Substitutions in a minibinder against the PTS system cellobiose-specific IIB component

The target was the cellobiose-specific IIB component of the PTS system, from the Terrabacteria group.

Target sequence: MKIMLVCNAGVSTSIVVKKMQDFAAKQNIEATIEAVPTADAINRTADWDVILLGPQVAFYLDRYKEAVNNQKPVAAINTRDYGMANGEAILNIAIKLIENFGK

Starting binder sequence: GEFDFSLANSDSEIVRLAYIKGKDILEDYEESEDEEARKHIAKVLLENSRIFLDESDDAERKEIKKFIRALAEFFEKEDNEDAAKEFLELIR

Modelled complex:
């Protein structure tokens, strides 16, 4: 599965991505996870299965839903999971969003 | 300066993450040119700060409060008195 994380690339964002990758590897889940800055992300949605917005950009949620023409799930990451770098919780949300999409 | 970057090397993962995440959110604030985006990012930083206080023990909380005081001072220098007051209330 291909997960776009919309946020600025920084040390803390790299921690989130690494913790998501570590959990995916432990569960033998094939996942591509990439952090994409807001300036680029809105125009690059086509290649991704799910779009996750960092809390700093959560107010763009409706814009991203429009950009994907409601053809894939878009959700905001809650501040607790993102702040605490809870990669397991974030990856599990992404999986659930993909599994439940279109139902 | 005002930010004690030694917190990034604290023995506590919670203190390290509070500092690293808080600084990255603050950088997003500084780089934003949109006033509504800046207001939102400041609210996220405040919520993040509150979460880390809630997740910390007494020793960790002392270090995290030092960082939050530095955030309040940052917002005072930015003439964002409302944000500064909110951060100071977290550490009362």
């Amino acid at each position: 599965m291909k997960i776009m994380l919309v946020c600025n690339a920084g040390v803390s964002t790299s921690i989130v991505v690494k913790k998501m990758q570590d959990f995916a590897a432990k569960q033998n889940i094939e996942a591509t996870i990439e952090a994409v800055p807001t300036a680029d992300a809105i125009n690059r949605t086509a290649d991704w299965d799910v779009i996750l917005l960092g809390p700093q950009v959560a107010f763009y949620l409706d814009r991203y839903k429009e950009a994907v023409n409601n053809q894939k799930p878009v959700a905001a990451i809650n501040t607790r999971d993102y702040g605490m770098a809870n990669g397991e919780a974030i990856l599990n949300i992404a999986i659930k969003l993909i599994e439940n999409f279109g139902k | 300066g005002e930010f004690d970057f030694s917190l990034a090397n604290s023995d506590s993962e919670i203190v390290r993450l509070a500092y690293i995440k808080g600084k990255d959110i603050l950088e997003d604030y500084e780089e934003s040119e949109d006033e509504e985006a800046r207001k939102h990012i400041a609210k996220v930083l405040l919520e993040n700060s509150r979460i880390f206080l809630d997740e910390s023990d007494d020793a960790e909380r002392k270090e995290i409060k030092k960082f939050i005081r530095a955030l309040a001072e940052f917002f005072e220098k930015e003439d964002n008195e409302d944000a500064a007051k909110e951060f100071l209330e977290l550490i009362r």

All structures and effects on binding described here were predicted by computation, and none was measured.

The first design put arginine in place of binder Ala37, which touched target Phe59, and tyrosine in place of Phe52, which lay against target Gly83 and Met84. It ranked level with the starting binder, which remained the baseline. Tyr52 hydrogen-bonded to the Gly83 backbone and Arg37 to target Tyr60, but repulsion between Arg37 and nearby target Arg63 may have offset these gains.

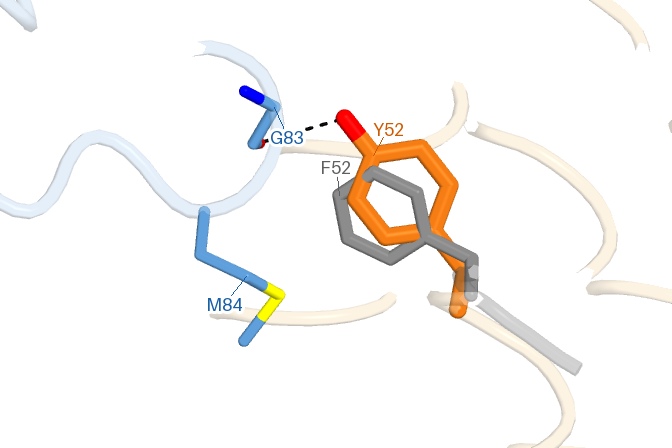
Tyrosine in place of Phe52 beside target Gly83 and Met84, with the old side chain gray, the new one orange and target residues blue. Throughout, dashed lines are the polar contacts of just the one model drawn; the text follows the consensus of the predictions, so the two can differ.

Arginine in place of Ala37 was next paired with methionine in place of Asp28, a first-helix residue hydrogen-bonded to target Asn8 and Gln56. The ranking was essentially unchanged. Met28 rested against target Asn8, Gln56 and Val57, perhaps making up in packing for the lost bonds, while Arg37 again approached target Arg63.

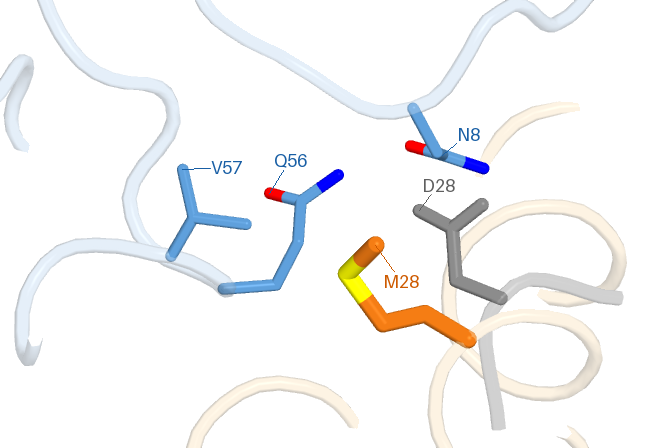
Methionine in place of Asp28, with target Asn8, Gln56 and Val57.

Another design had arginine in place of Leu17, which contacted target Ile15, and glutamine in place of Asn48, which grazed target Thr79 and Gly83. The modelled interface deteriorated sharply. Gln48 met Thr79, while Arg17 left Ile15 for target Met84 and lay near target Lys19, whose salt bridge to binder Glu13 disappeared. Disturbing that charge pair was a plausible cause, although neither substitution was tested alone.

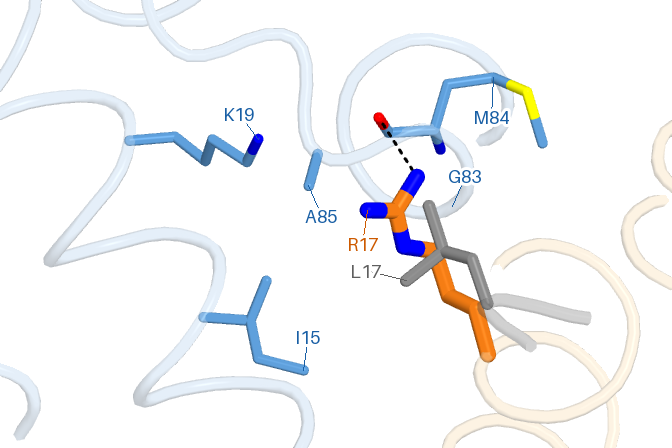
Arginine in place of Leu17, with target Ile15, Lys19 and Met84.

Binder Lys21 touched target Ser12, Tyr82 and Gly83 and bonded to the Tyr82 backbone, while Val44 sat on target Pro55 and Gln56. Arginine in place of Lys21, with threonine in place of Val44, was computed to be neutral. Arg21 hydrogen-bonded to Gln56 instead, and Thr44, similar in shape to valine, kept the same partners, suggesting an even exchange.

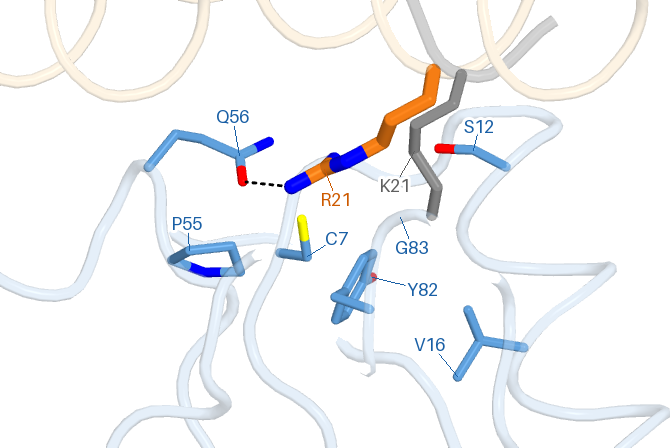
Arginine in place of Lys21, with target Ser12, Gln56 and Tyr82.

On the second helix, tyrosine in place of Val44 was combined with tryptophan in place of Ile51, which contacted target Thr79, Arg80 and Met84. This design ranked far lower. Trp51 kept those neighbors, but Tyr44 lost target Pro55 and Gln56, and binder Ile20, Lys21 and Ile25 also lost contacts. The added bulk probably shifted how the helices sat on the target.

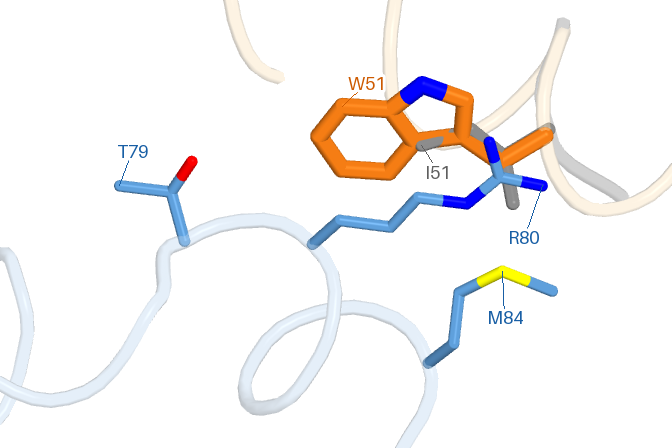
Tryptophan in place of Ile51 near target Thr79, Arg80 and Met84, with the old binder superimposed on the new pose.

Glutamine in place of Ile51 and histidine in place of Phe52 altered neighboring side chains that both covered target Met84. The pair was computed to be unfavorable. Gln51 retained only target Arg80, and His52 hydrogen-bonded to the backbone of target Gly83. Withdrawing both hydrophobic groups from Met84 was the likely cost.

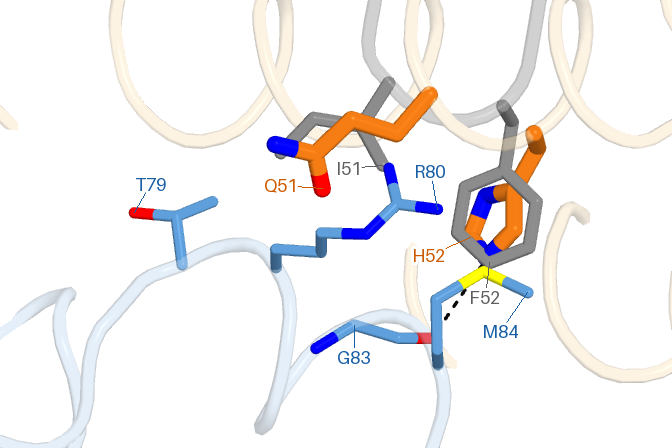
Glutamine in place of Ile51 and histidine in place of Phe52, with target Thr79, Arg80, Gly83 and Met84.

The next design carried asparagine in place of Lys21, the partner of the target Tyr82 backbone, and methionine in place of Asn48, which scarcely reached target Thr79 and Gly83. It ranked higher and became the baseline. Asn21 bonded to the Gly83 backbone, Met48 settled against Thr79 and Gly83, and binder Ile14 met target Met84. Closer packing here may have outweighed the loss of contacts from binder Ile25 and Asp28 to target Gln56, but the credit could not be divided between the substitutions.

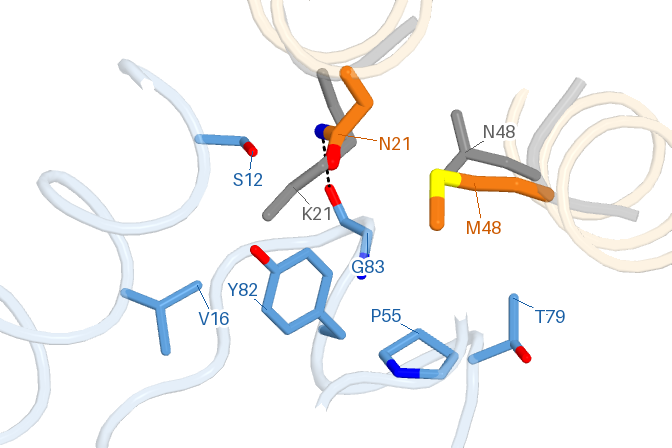
Asparagine in place of Lys21 and methionine in place of Asn48, with target Thr79, Tyr82 and Gly83.

Methionine in place of the new Asn21 was then combined with valine in place of Phe52, which still covered target Gly83 and Met84. The ranking hardly moved. Met21 exchanged the Gly83 bond for contact with target Ser12 and Tyr82, and Val52 only brushed Met84. New packing by binder Leu17, Asp24 and Ile25 possibly compensated.

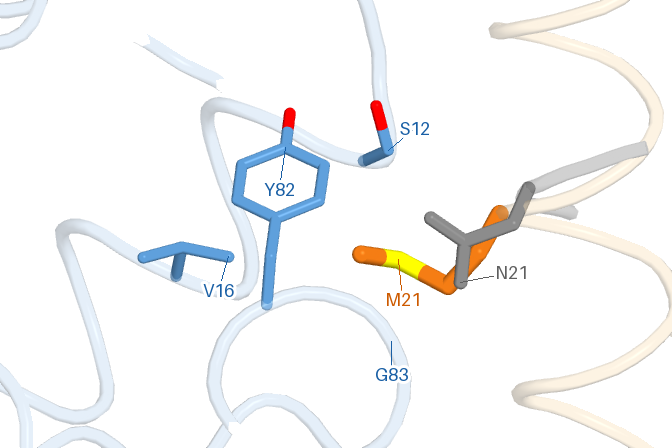
Methionine in place of Asn21, with target Ser12, Tyr82 and Gly83.

Glutamate in place of Ser32, a loop residue without stable target contact, accompanied arginine in place of Ala37, beside target Phe59. The modelled interface improved, and both substitutions joined the baseline. Arg37 lay against target Phe59 and Tyr60 and hydrogen-bonded to the latter, binder Ile41 reached Phe59, and Glu32 just grazed it. Unlike in the earlier neutral designs, Arg37 was not close to target Arg63, so the acidic loop residue may have helped to position it or balance its charge.

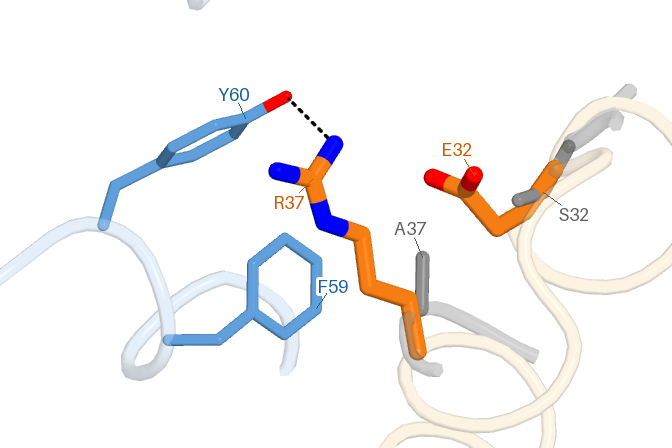
Arginine in place of Ala37 and glutamate in place of Ser32, with target Phe59 and Tyr60.

In the third helix, glutamate in place of Asp58 and glycine in place of Ala70 changed positions with no lasting target contact. The design ranked alongside the baseline, probably because the new residues also stayed out of the interface.

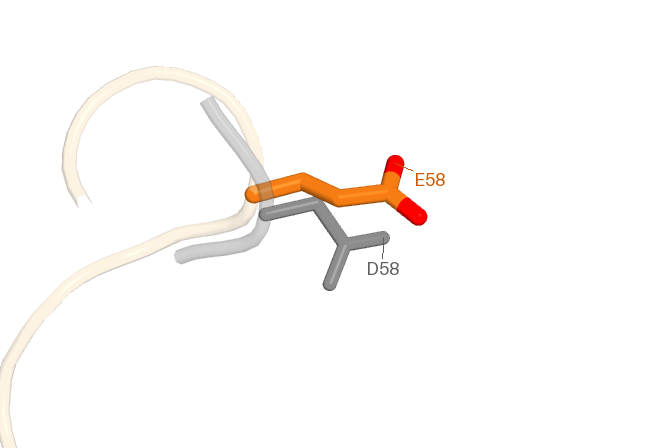
Glutamate in place of Asp58, with no target residue near enough to draw.

Aspartate in place of Ile25, now detached from the target, was tried with methionine in place of Asp28, still bonded to target Asn8. The computed effect was negligible. Asp25 hydrogen-bonded to target Gln56, and Met28 touched Asn8 and Gln56, but binder Ile14 and Ile41 lost their contacts, perhaps cancelling any gain.

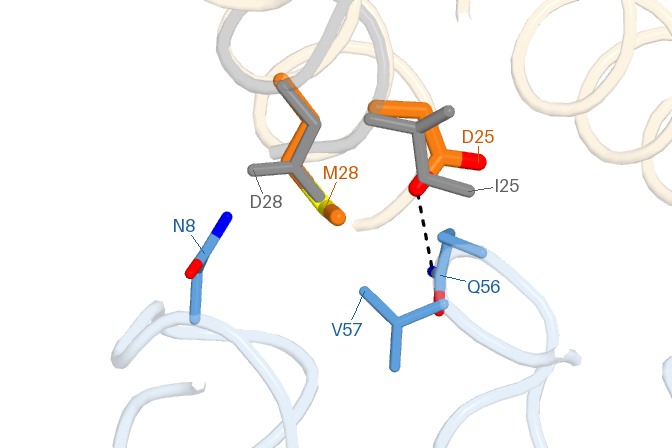
Methionine in place of Asp28 and aspartate in place of Ile25, with target Asn8, Gln56 and Val57.

Methionine in place of Asp28 was also paired with isoleucine in place of Phe67, a third-helix residue outside the interface. This was computed to be strongly unfavorable. Met28 now lay on target Ile15 rather than Asn8, and binder Asn21 and Ile41 lost their links to target Gly83 and Phe59. Since Met28 had been tolerated before, removing Phe67 may have disturbed the internal packing that supported the binding helices.

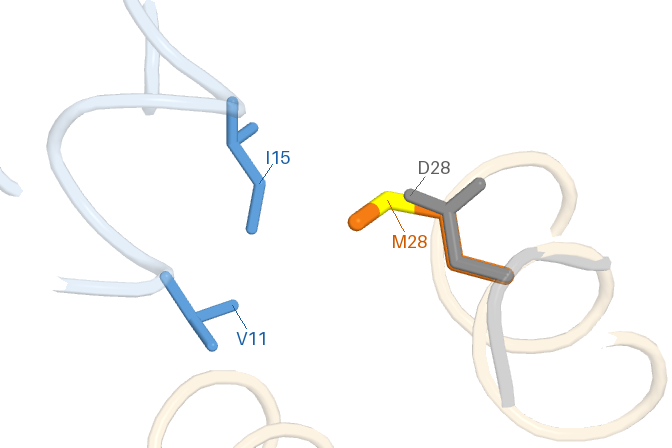
Methionine in place of Asp28 near target Val11 and Ile15, with the old binder superimposed on the new pose.

Glutamate in place of Asp54, which only skimmed target Arg80, came with alanine in place of Ser56, a loop residue off the interface. The design ranked about the same. The longer Glu54 formed a salt bridge with Arg80, which perhaps added little because binder Glu55 already paired with that residue.

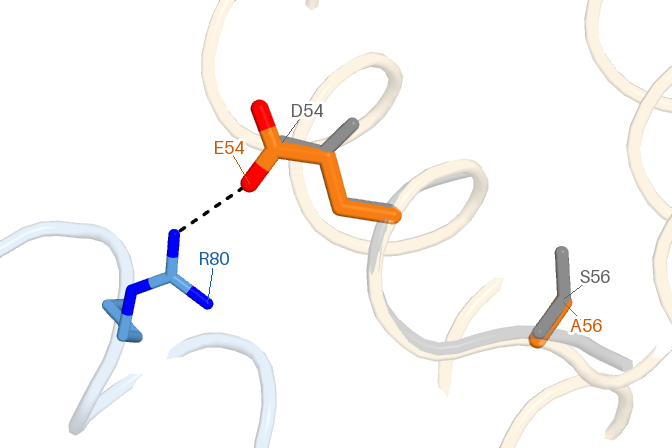
Glutamate in place of Asp54 and alanine in place of Ser56, with target Arg80.

Leucine in place of Lys39 and isoleucine in place of Glu63 removed charged side chains that had no consistent target partner. The modelled interface neither improved nor deteriorated. Neither hydrophobic replacement engaged the target, which likely explained the result.

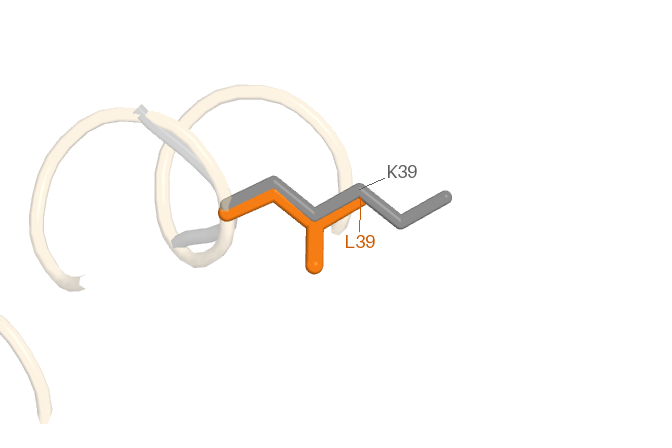
Leucine in place of Lys39, with no target residue near enough to draw.

Lysine in place of Leu17, which contacted target Ile15 and Met84, was combined with histidine in place of Phe52, on target Gly83 and Met84. The ranking held steady. Lys17 touched Met84 and bonded to its backbone, without the close approach to target Lys19 seen for arginine, and His52 bonded to the Gly83 backbone. Tolerance of histidine here suggested that its earlier unfavorable pairing owed more to losing binder Ile51.

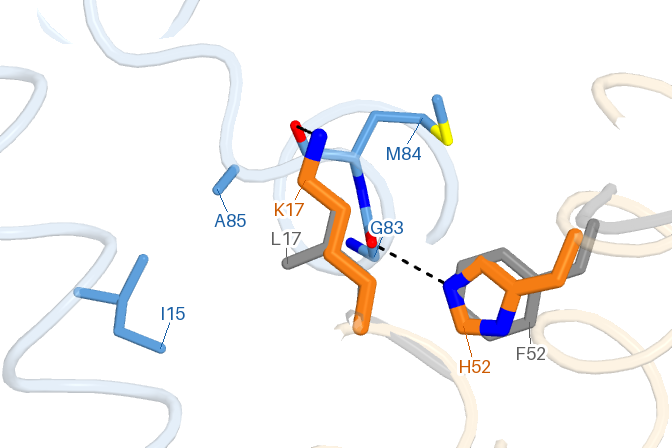
Lysine in place of Leu17 and histidine in place of Phe52, with target Ile15, Gly83 and Met84.

Leucine in place of Asp28, the partner of target Asn8, was introduced with glutamine in place of Phe52. The pair was computed to be neutral. Leu28 leaned on target Asn8 and Gln56, Gln52 bonded to the target Gly83 backbone, and binder Met48 reached target Tyr82. Both substituted positions apparently accepted either packing or hydrogen bonding.

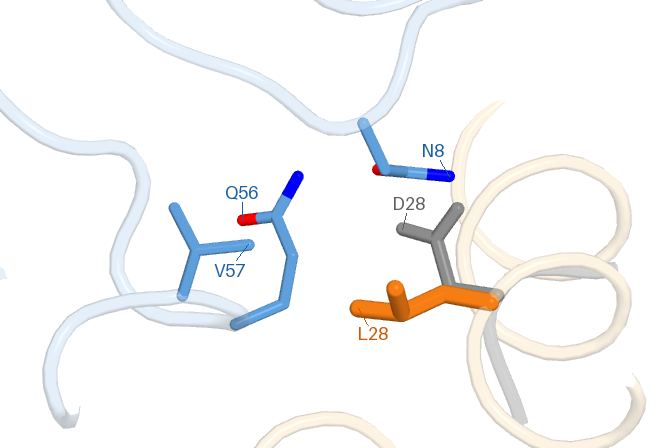
Leucine in place of Asp28, with target Asn8, Gln56 and Val57.

Valine was put in place of both Asp28 and Arg37, which hydrogen-bonded to target Asn8 and Tyr60, respectively. The design ranked lower. The valines kept the same neighbors without those bonds, and binder His40 and Ile41 lost target Gln56 and Phe59, respectively. New contacts, including a bond from binder Glu32 to Tyr60, seemed insufficient. As position 28 had tolerated other nonpolar residues, shortening Arg37 was the likelier cause.

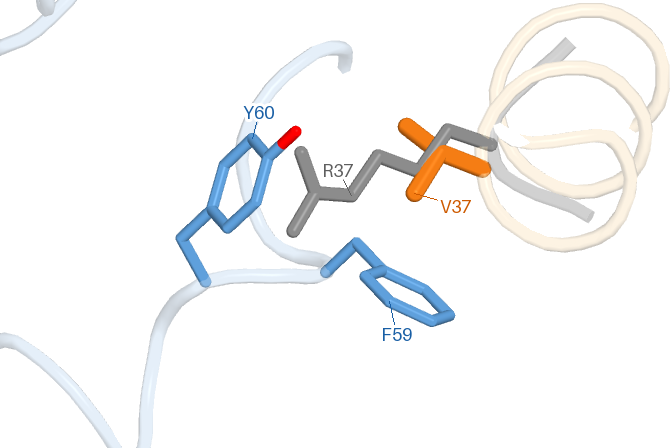
Valine in place of Arg37, with target Phe59 and Tyr60.

Binder Asp24 lay against target Gly10 and hydrogen-bonded to the backbone of target Val11 and Ser12 and to the Ser12 side chain. With serine in place of Asp24 and tyrosine in place of Arg37, the modelled interface deteriorated. Ser24 hardly reached Val11 and Ser12, while Tyr37 touched target Phe59 and Tyr60 without a hydrogen bond. Either loss of polar contact could have been responsible.

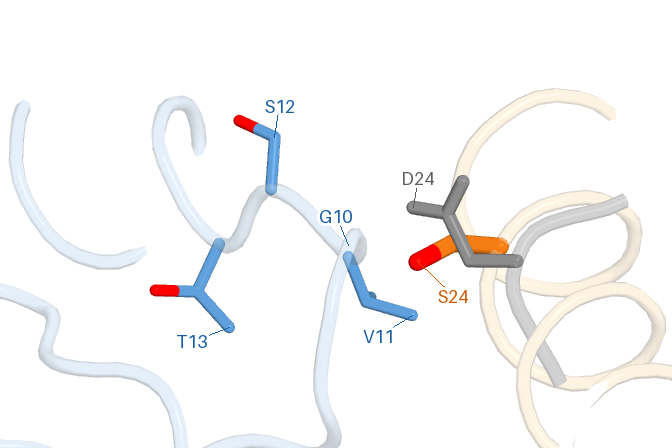
Serine in place of Asp24, with target Gly10, Val11, Ser12 and Thr13.

The best design overall carried asparagine in place of Lys21, glutamate in place of Ser32, arginine in place of Ala37 and methionine in place of Asn48. It ranked far higher than the starting binder, and its interface was predicted with confidence.

Final binder sequence: GEFDFSLANSDSEIVRLAYINGKDILEDYEEEEDEERRKHIAKVLLEMSRIFLDESDDAERKEIKKFIRALAEFFEKEDNEDAAKEFLELIR

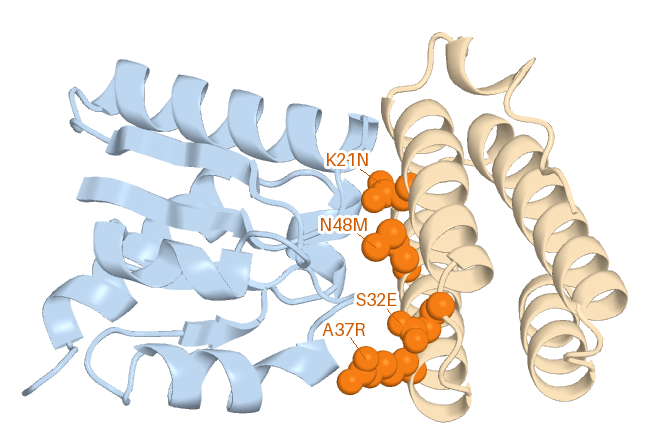
The final complex, with the target pale blue, the binder pale orange and the substituted side chains as orange spheres.

The predictions favored an interface carried by two binder helices. On the first, Leu17 and Ile20 covered target Ile15, Glu13 paired with target Lys19, and Asn21 bonded to the target Gly83 backbone. Asp24 offered a carboxylate well suited to the backbone amides of target Val11 and Ser12. On the second, the preferred set was Arg37 against target Phe59 and Tyr60, accompanied by loop Glu32; His40 and a compact residue 44 at target Pro55 and Gln56; nonpolar Met48 and Ile51 along target Thr79 to Met84; and Glu47 and Glu55 as polar partners for target Thr79 and Arg80.

Binder positions 21, 28 and 52 accepted varied chemistry, and extra peripheral contacts often brought nothing. Although every substitution was tested in a pair, the predictions argued against large aromatics at 44 and 51 together, a polar residue at 51, arginine at 17 near target Lys19, giving up the hydrogen bonds of Asp24 and Arg37, and replacing Phe67 behind the interface.